Scientist: The target is a Peptidase S24/S26A/S26B/S26C domain-containing protein from Pseudomonadota.

Target sequence: MSGGGCSELEPYALQVKGDSMSPEFWDGCIIIIDPGAQAVNGAYVVIDYDGDTIFRQFIVEGERRYLKALNEEYPVTELTGSFNVRGIVVQRAGRRRSQHKHCV

Starting minibinder: HKFIPPSPGNYTFFDLLDLYGIDFDDVVDLFQKYVNEGKSEEETADEFVDAVIEQYKDEYKGTSKKKIRKIKRELKKSMARLLRKFRIINAQ

Predicted complex (target, then binder):
Amino acid sequence: MSGGGCSELEPYALQVKGDSMSPEFWDGCIIIIDPGAQAVNGAYVVIDYDGDTIFRQFIVEGERRYLKALNEEYPVTELTGSFNVRGIVVQRAGRRRSQHKHCV
Amino acid sequence: HKFIPPSPGNYTFFDLLDLYGIDFDDVVDLFQKYVNEGKSEEETADEFVDAVIEQYKDEYKGTSKKKIRKIKRELKKSMARLLRKFRIINAQ
Repeated sequence: MSGGGCSELEPYALQVKGDSMSPEFWDGCIIIIDPGAQAVNGAYVVIDYDGDTIFRQFIVEGERRYLKALNEEYPVTELTGSFNVRGIVVQRAGRRRSQHKHCV
Repeated sequence: HKFIPPSPGNYTFFDLLDLYGIDFDDVVDLFQKYVNEGKSEEETADEFVDAVIEQYKDEYKGTSKKKIRKIKRELKKSMARLLRKFRIINAQ
């Protein structure tokens, strides 16, 4: 009953915006989300927290939970309030891209 | 937990690729190309699936035209569903 059965059972595609999950998930890559999978330590999640929906790595250390960006220039956020994992990445589409320096 | 295994009519896009012998890694660049063109999910699915089936036509030698149309129809519907929720996810 919860969460509309079709959307909880079917994977869906999202496009990543930003470089916080670089280099593994570069800006513009397509990720495939399984909304029915349980997030475990190390999973890459689409998650609702603190009024935002974002893409991060879910880290479990004992009783504590964190959102970590793969790009180390971004801060780690501890999950201290309510959160909702919408699903985990099960596949990445696309190829790695060389970095571009191009001024317009 | 208690998932009913998919039947042919309930297969996901990736289940159907596997069922029909299509390796997603071989077509991932086409997938990203057509998705990035910004057309509707139906147009995107139509163009992508037509291109994939053409790329795989040697694999389908001996398969009837009727069955090829069925495979296309199933793949197009499942891809359109995959893209129905398509959106940008913030990773900033």

All structures and outcomes here come from computation, with no affinity measured.

What happens with K to R at binder position 85?

Colleague: Predicted affinity falls. K85, in the binder's fourth helix, rests against target Y12. Arginine keeps the charge with a broader tip, but this mutant cannot be placed reliably on the target, so the cause is unclear.

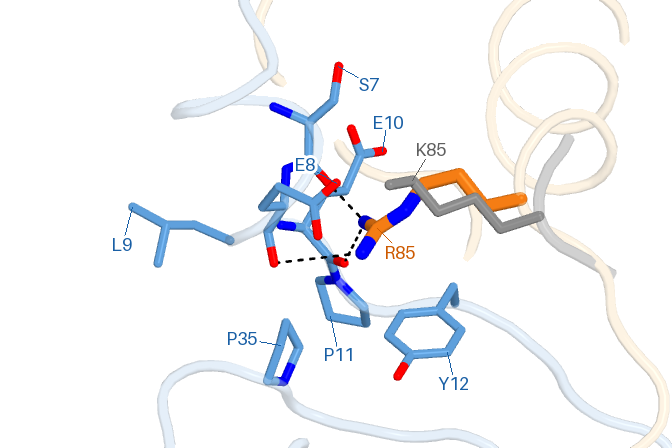
K to R at position 85, with the old side chain gray, the new one orange and target residues, including S7 and Y12, blue. These views use one predicted model apiece and draw its polar contacts as dashes; the text goes by what most predictions agree on, which may be fewer bonds.

Scientist: And L to V at position 19, in the first helix?

Colleague: Predicted affinity is about the same. Neither side chain keeps hold of the target, and the parent sequence, our best so far, stays.

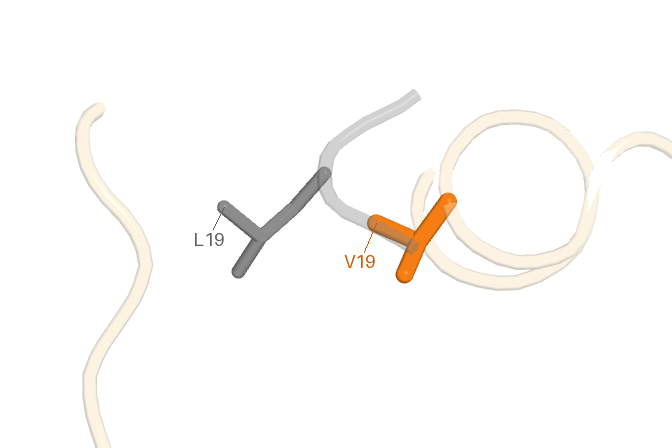
L to V at position 19, with no target residue near enough to draw.

Scientist: What about F to L at position 3?

Colleague: That mutant is a poorer predicted binder. F3 sits in a loop without a lasting target contact, yet with leucine the binding arrangement becomes uncertain. The contacts don't explain why.

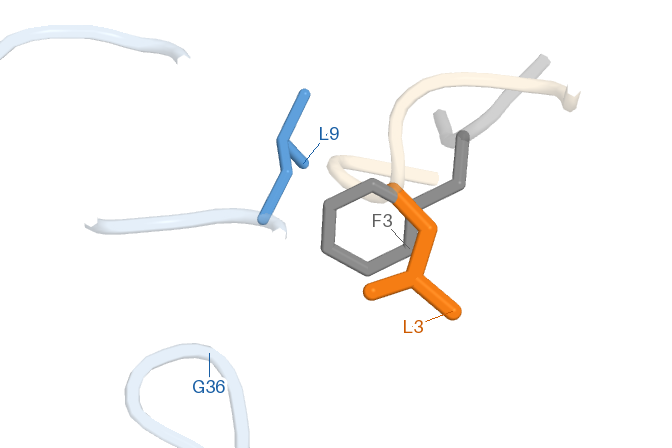
F to L at position 3, overlaid on the parent's pose beside target L9 and G36.

Scientist: How does K to S at position 85 fare?

Colleague: The predicted effect is negative, and the complex is again poorly defined. Serine lacks both the charge and the long carbon chain that lysine lays against target Y12, and either might matter.

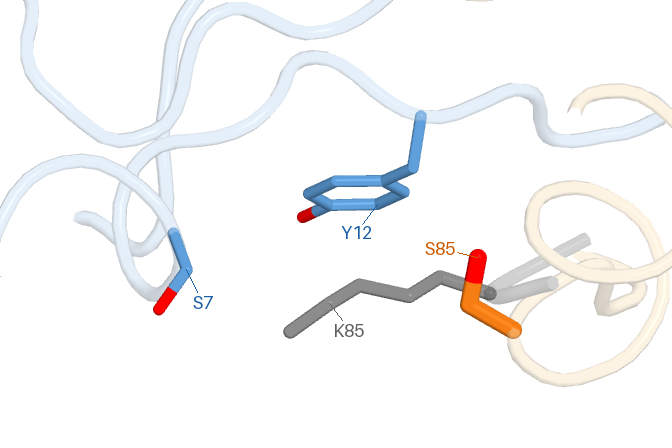
K to S at position 85, with target S7 and Y12.

Scientist: What does F to Y at position 86 do?

Colleague: Predicted affinity rises, making this the parent sequence. In the loop before the binder's strand, either ring lies against target A13, L14, Q15 and I30. Tyrosine's hydroxyl may suit a partly polar site, though no new hydrogen bond appears. Elsewhere, binder T12, D25 and V28 gain contact with target E10, A93 and G94 respectively, while binder L82 leaves target Y12.

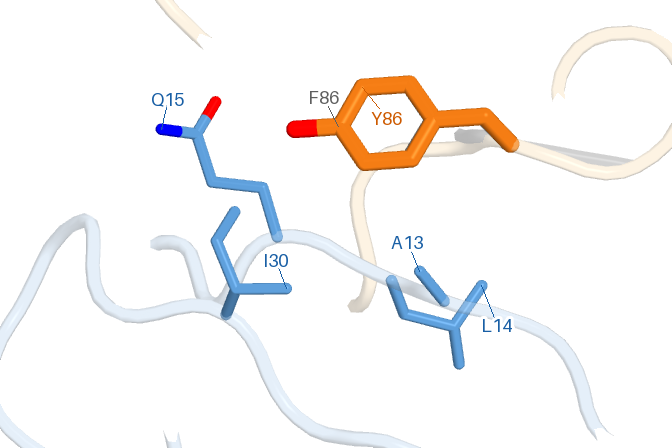
F to Y at position 86, with target A13, L14, Q15 and I30.

Scientist: With Y86 in place, what about K to R at position 85?

Colleague: Predicted affinity falls sharply. Lysine was leaning on target Y12, whereas the arginine mutant has no dependable placement from which to read contacts.

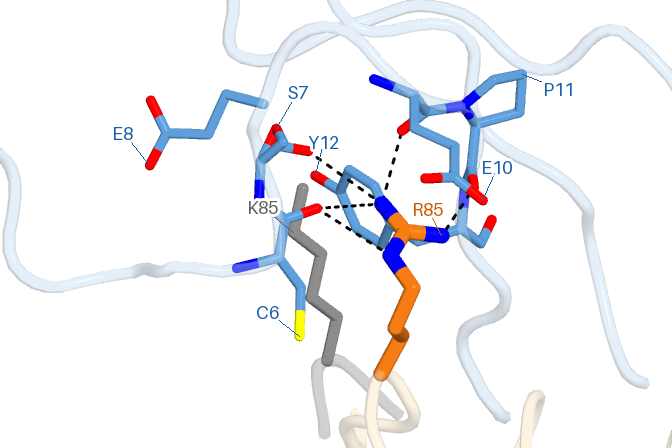
K to R at position 85, with target residues including S7, E8 and Y12.

Scientist: Suppose we combine K to R at position 67 with Y to F at position 86?

Colleague: The pair gives a poorer predicted binder. Position 67, in the fourth helix, has no steady partner either way, and F86 keeps tyrosine's neighbors. Binder D25 loses target A93, while gains elsewhere include a hydrogen bond from binder N36 to target Q15. The missing hydroxyl is a suspect, but this mutant cannot separate the substitutions.

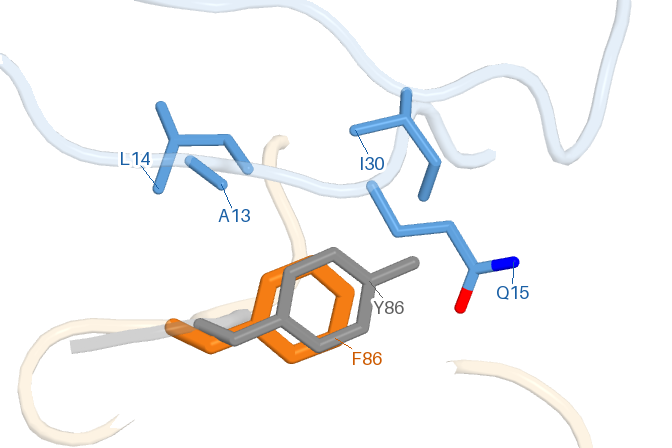
Y to F at position 86, with target A13, L14, Q15 and I30.

Scientist: And T to N at position 12?

Colleague: The predicted effect is positive, so N12 joins the parent sequence. Threonine in this binder loop touches target E10, and asparagine reaches P11 too. Its slightly longer, neutral side chain may fit this surface more closely.

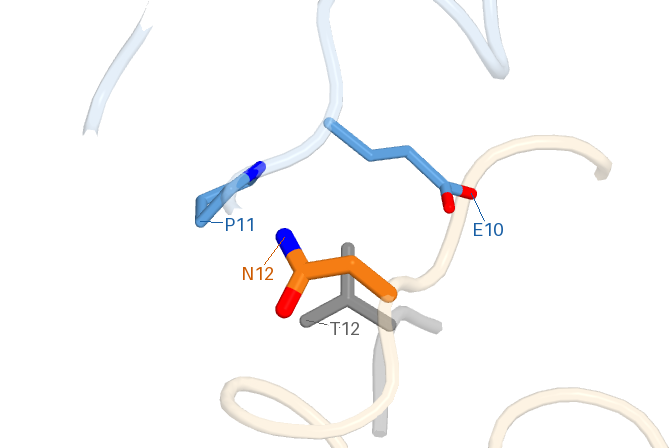
T to N at position 12, with target E10 and P11.

Scientist: What about M to A at position 79 together with I to V at position 89?

Colleague: This is a better predicted binder, and both substitutions carry forward. Position 79, in the fourth helix, makes no persistent target contact before or after. On the binder's strand, V89 retains backbone hydrogen bonds to target Q15 and K17 and nestles against L14, V16, V46 and F55, giving up isoleucine's contacts with T53 and I54. Binder L82 regains target Y12, and binder I88 loses target Q15. Valine suits strands and may fit this hydrophobic patch more easily, but neither substitution can be credited alone.

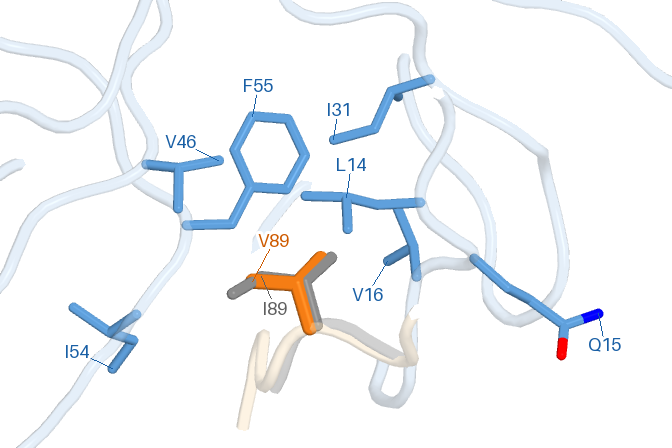
I to V at position 89, with target residues including L14, V16, V46 and F55.

Scientist: What does Y to F at position 86 do by itself?

Colleague: Predicted affinity falls, so tyrosine stays. The ring still meets target A13, L14, Q15 and I30, and binder I88 even recovers target Q15. This isolates the hydroxyl as helpful, though the contacts don't reveal how.

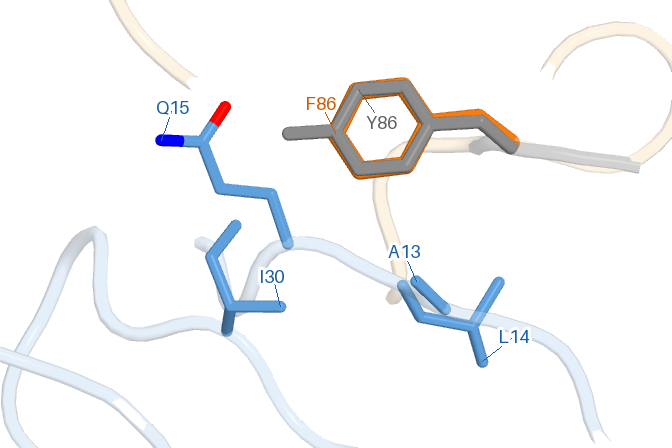
Y to F at position 86, with target A13, L14, Q15 and I30.

Scientist: And L to V at position 82?

Colleague: The predicted effect is negative. Leucine extends from the fourth helix to target Y12, while valine only grazes P11 and A13. Binder F14 picks up Y12, apparently without compensating. Valine is probably too short, and it also favors helices less.

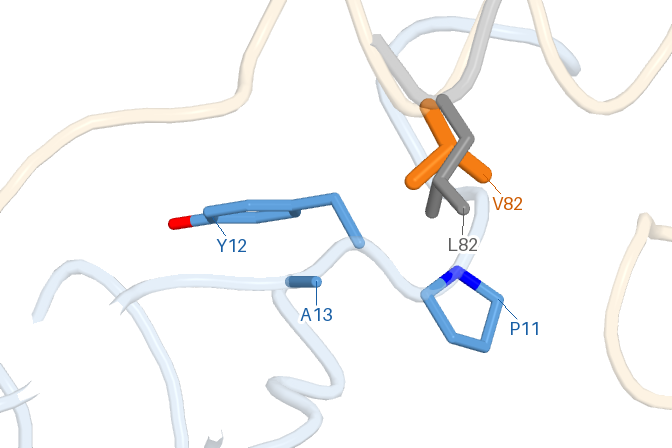
L to V at position 82, with target P11, Y12 and A13.

Scientist: How about S to A at position 78, in that same helix?

Colleague: The predicted effect is neutral, so serine remains. Alanine generally suits helices, but neither residue consistently touches the target.

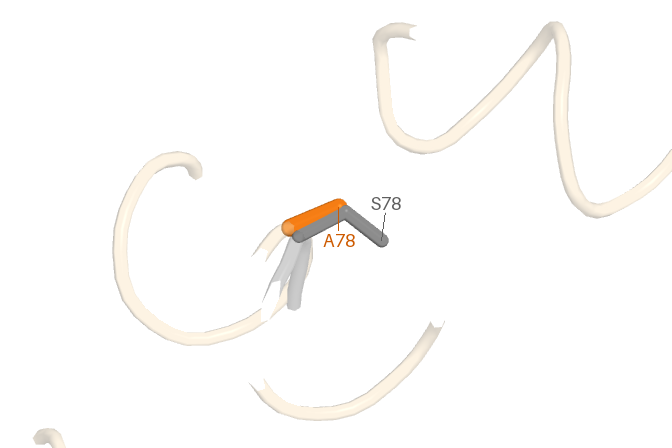
S to A at position 78, with no target residue near enough to draw.

Scientist: What does K to R at position 85 do in the current parent sequence?

Colleague: Predicted affinity is essentially unchanged this time. Lysine now hydrogen-bonds to the backbone of target S7 besides resting on Y12. Arginine keeps both, adding a hydrogen bond to the E10 backbone and contact with E8. Its effect seems to depend on the surrounding sequence, but it never improves on lysine, which stays.

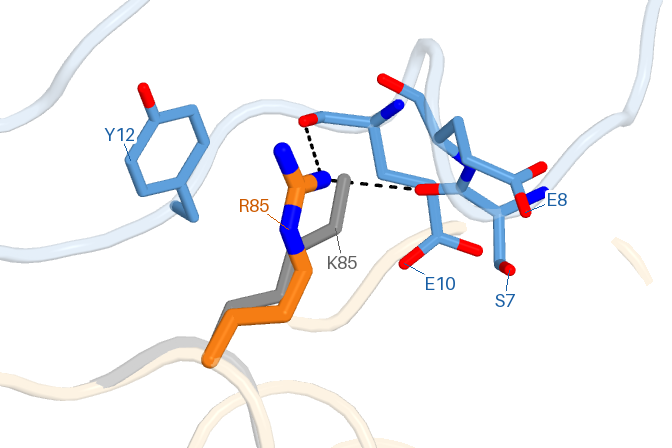
K to R at position 85, with target S7, E8, E10 and Y12.

Scientist: And Q to V at position 32?

Colleague: Predicted affinity holds about level, and we keep glutamine. From the second helix, Q32 hydrogen-bonds to the backbone of target G28 and lies against I30. Valine keeps only the I30 contact, suggesting that the bond is dispensable or that hydrophobic contact offsets its loss.

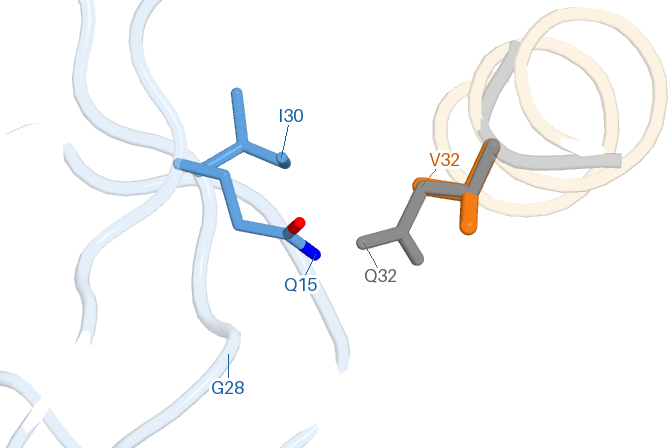
Q to V at position 32, with target Q15, G28 and I30.

Scientist: What about D to T at position 29?

Colleague: It makes a poorer predicted binder. D29, also in the second helix, forms a salt bridge with target R95. Uncharged threonine finds no steady partner, so losing that charge pair is the likely cause.

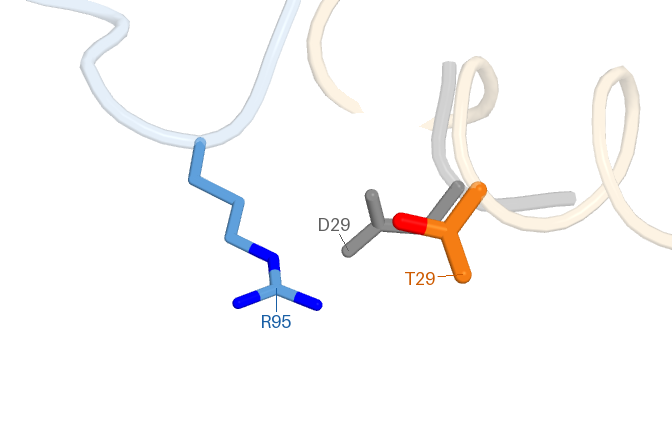
D to T at position 29, with target R95.

Scientist: And N to Y at position 10 with N to E at position 12?

Colleague: Predicted affinity falls steeply. In the parent's loop, N10 has no regular target contact and N12 touches target E10 and P11. The mutant has no trustworthy placement. Its new glutamate might repel target E10, or the bulky tyrosine might disturb the loop, but their effects cannot be separated.

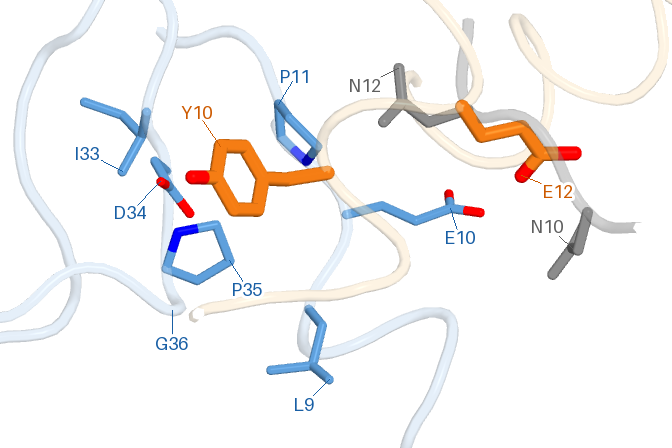
N to Y at position 10 and N to E at position 12, overlaid on the parent's pose near target residues including E10 and P11.

Scientist: Which design is best overall?

Colleague: The parent sequence carrying N12, A79, Y86 and V89. It is a far better predicted binder than the start, with a confidently modelled interface.

Its sequence: HKFIPPSPGNYNFFDLLDLYGIDFDDVVDLFQKYVNEGKSEEETADEFVDAVIEQYKDEYKGTSKKKIRKIKRELKKSAARLLRKYRIVNAQ

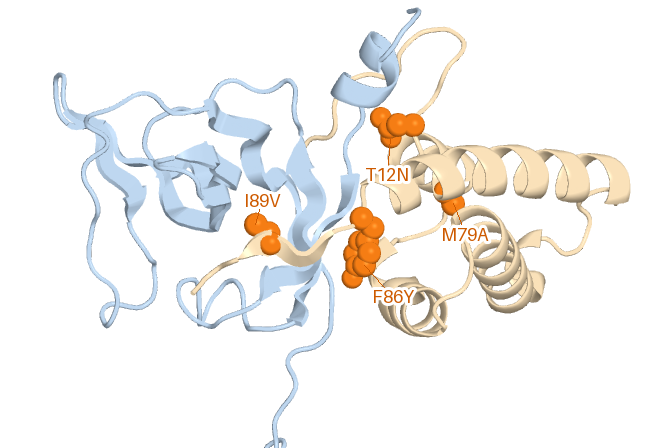
The final complex, with the target pale blue, the binder pale orange and side chains that differ from the start as orange spheres.

Scientist: So what does this target want from a binder?

Colleague: The predictions favor a binder strand and adjoining loop, positions 87 to 91, whose backbone hydrogen-bonds to target Q15, K17, S20 and F55. Position 89 offers a branched hydrophobic side chain to target L14, V16, V46 and F55, and tyrosine at 86 beats phenylalanine beside target Q15 and I30.

Around target Y12, they favor leucine at 82 and lysine at 85, with neutral asparagine at 12 beside target E10 and P11. Aspartate at 29 pairs with target R95. Binder R81 pairs with target E10, and binder F14, F24 and V28 cover the patch around target I30, I32 and A93, though these positions are untested.

The predictions argue against shortening 82 or 85, removing the charge at 29, putting leucine at 3, or combining tyrosine at 10 with glutamate at 12. Arginine at 85 is at best neutral, despite its extra contacts.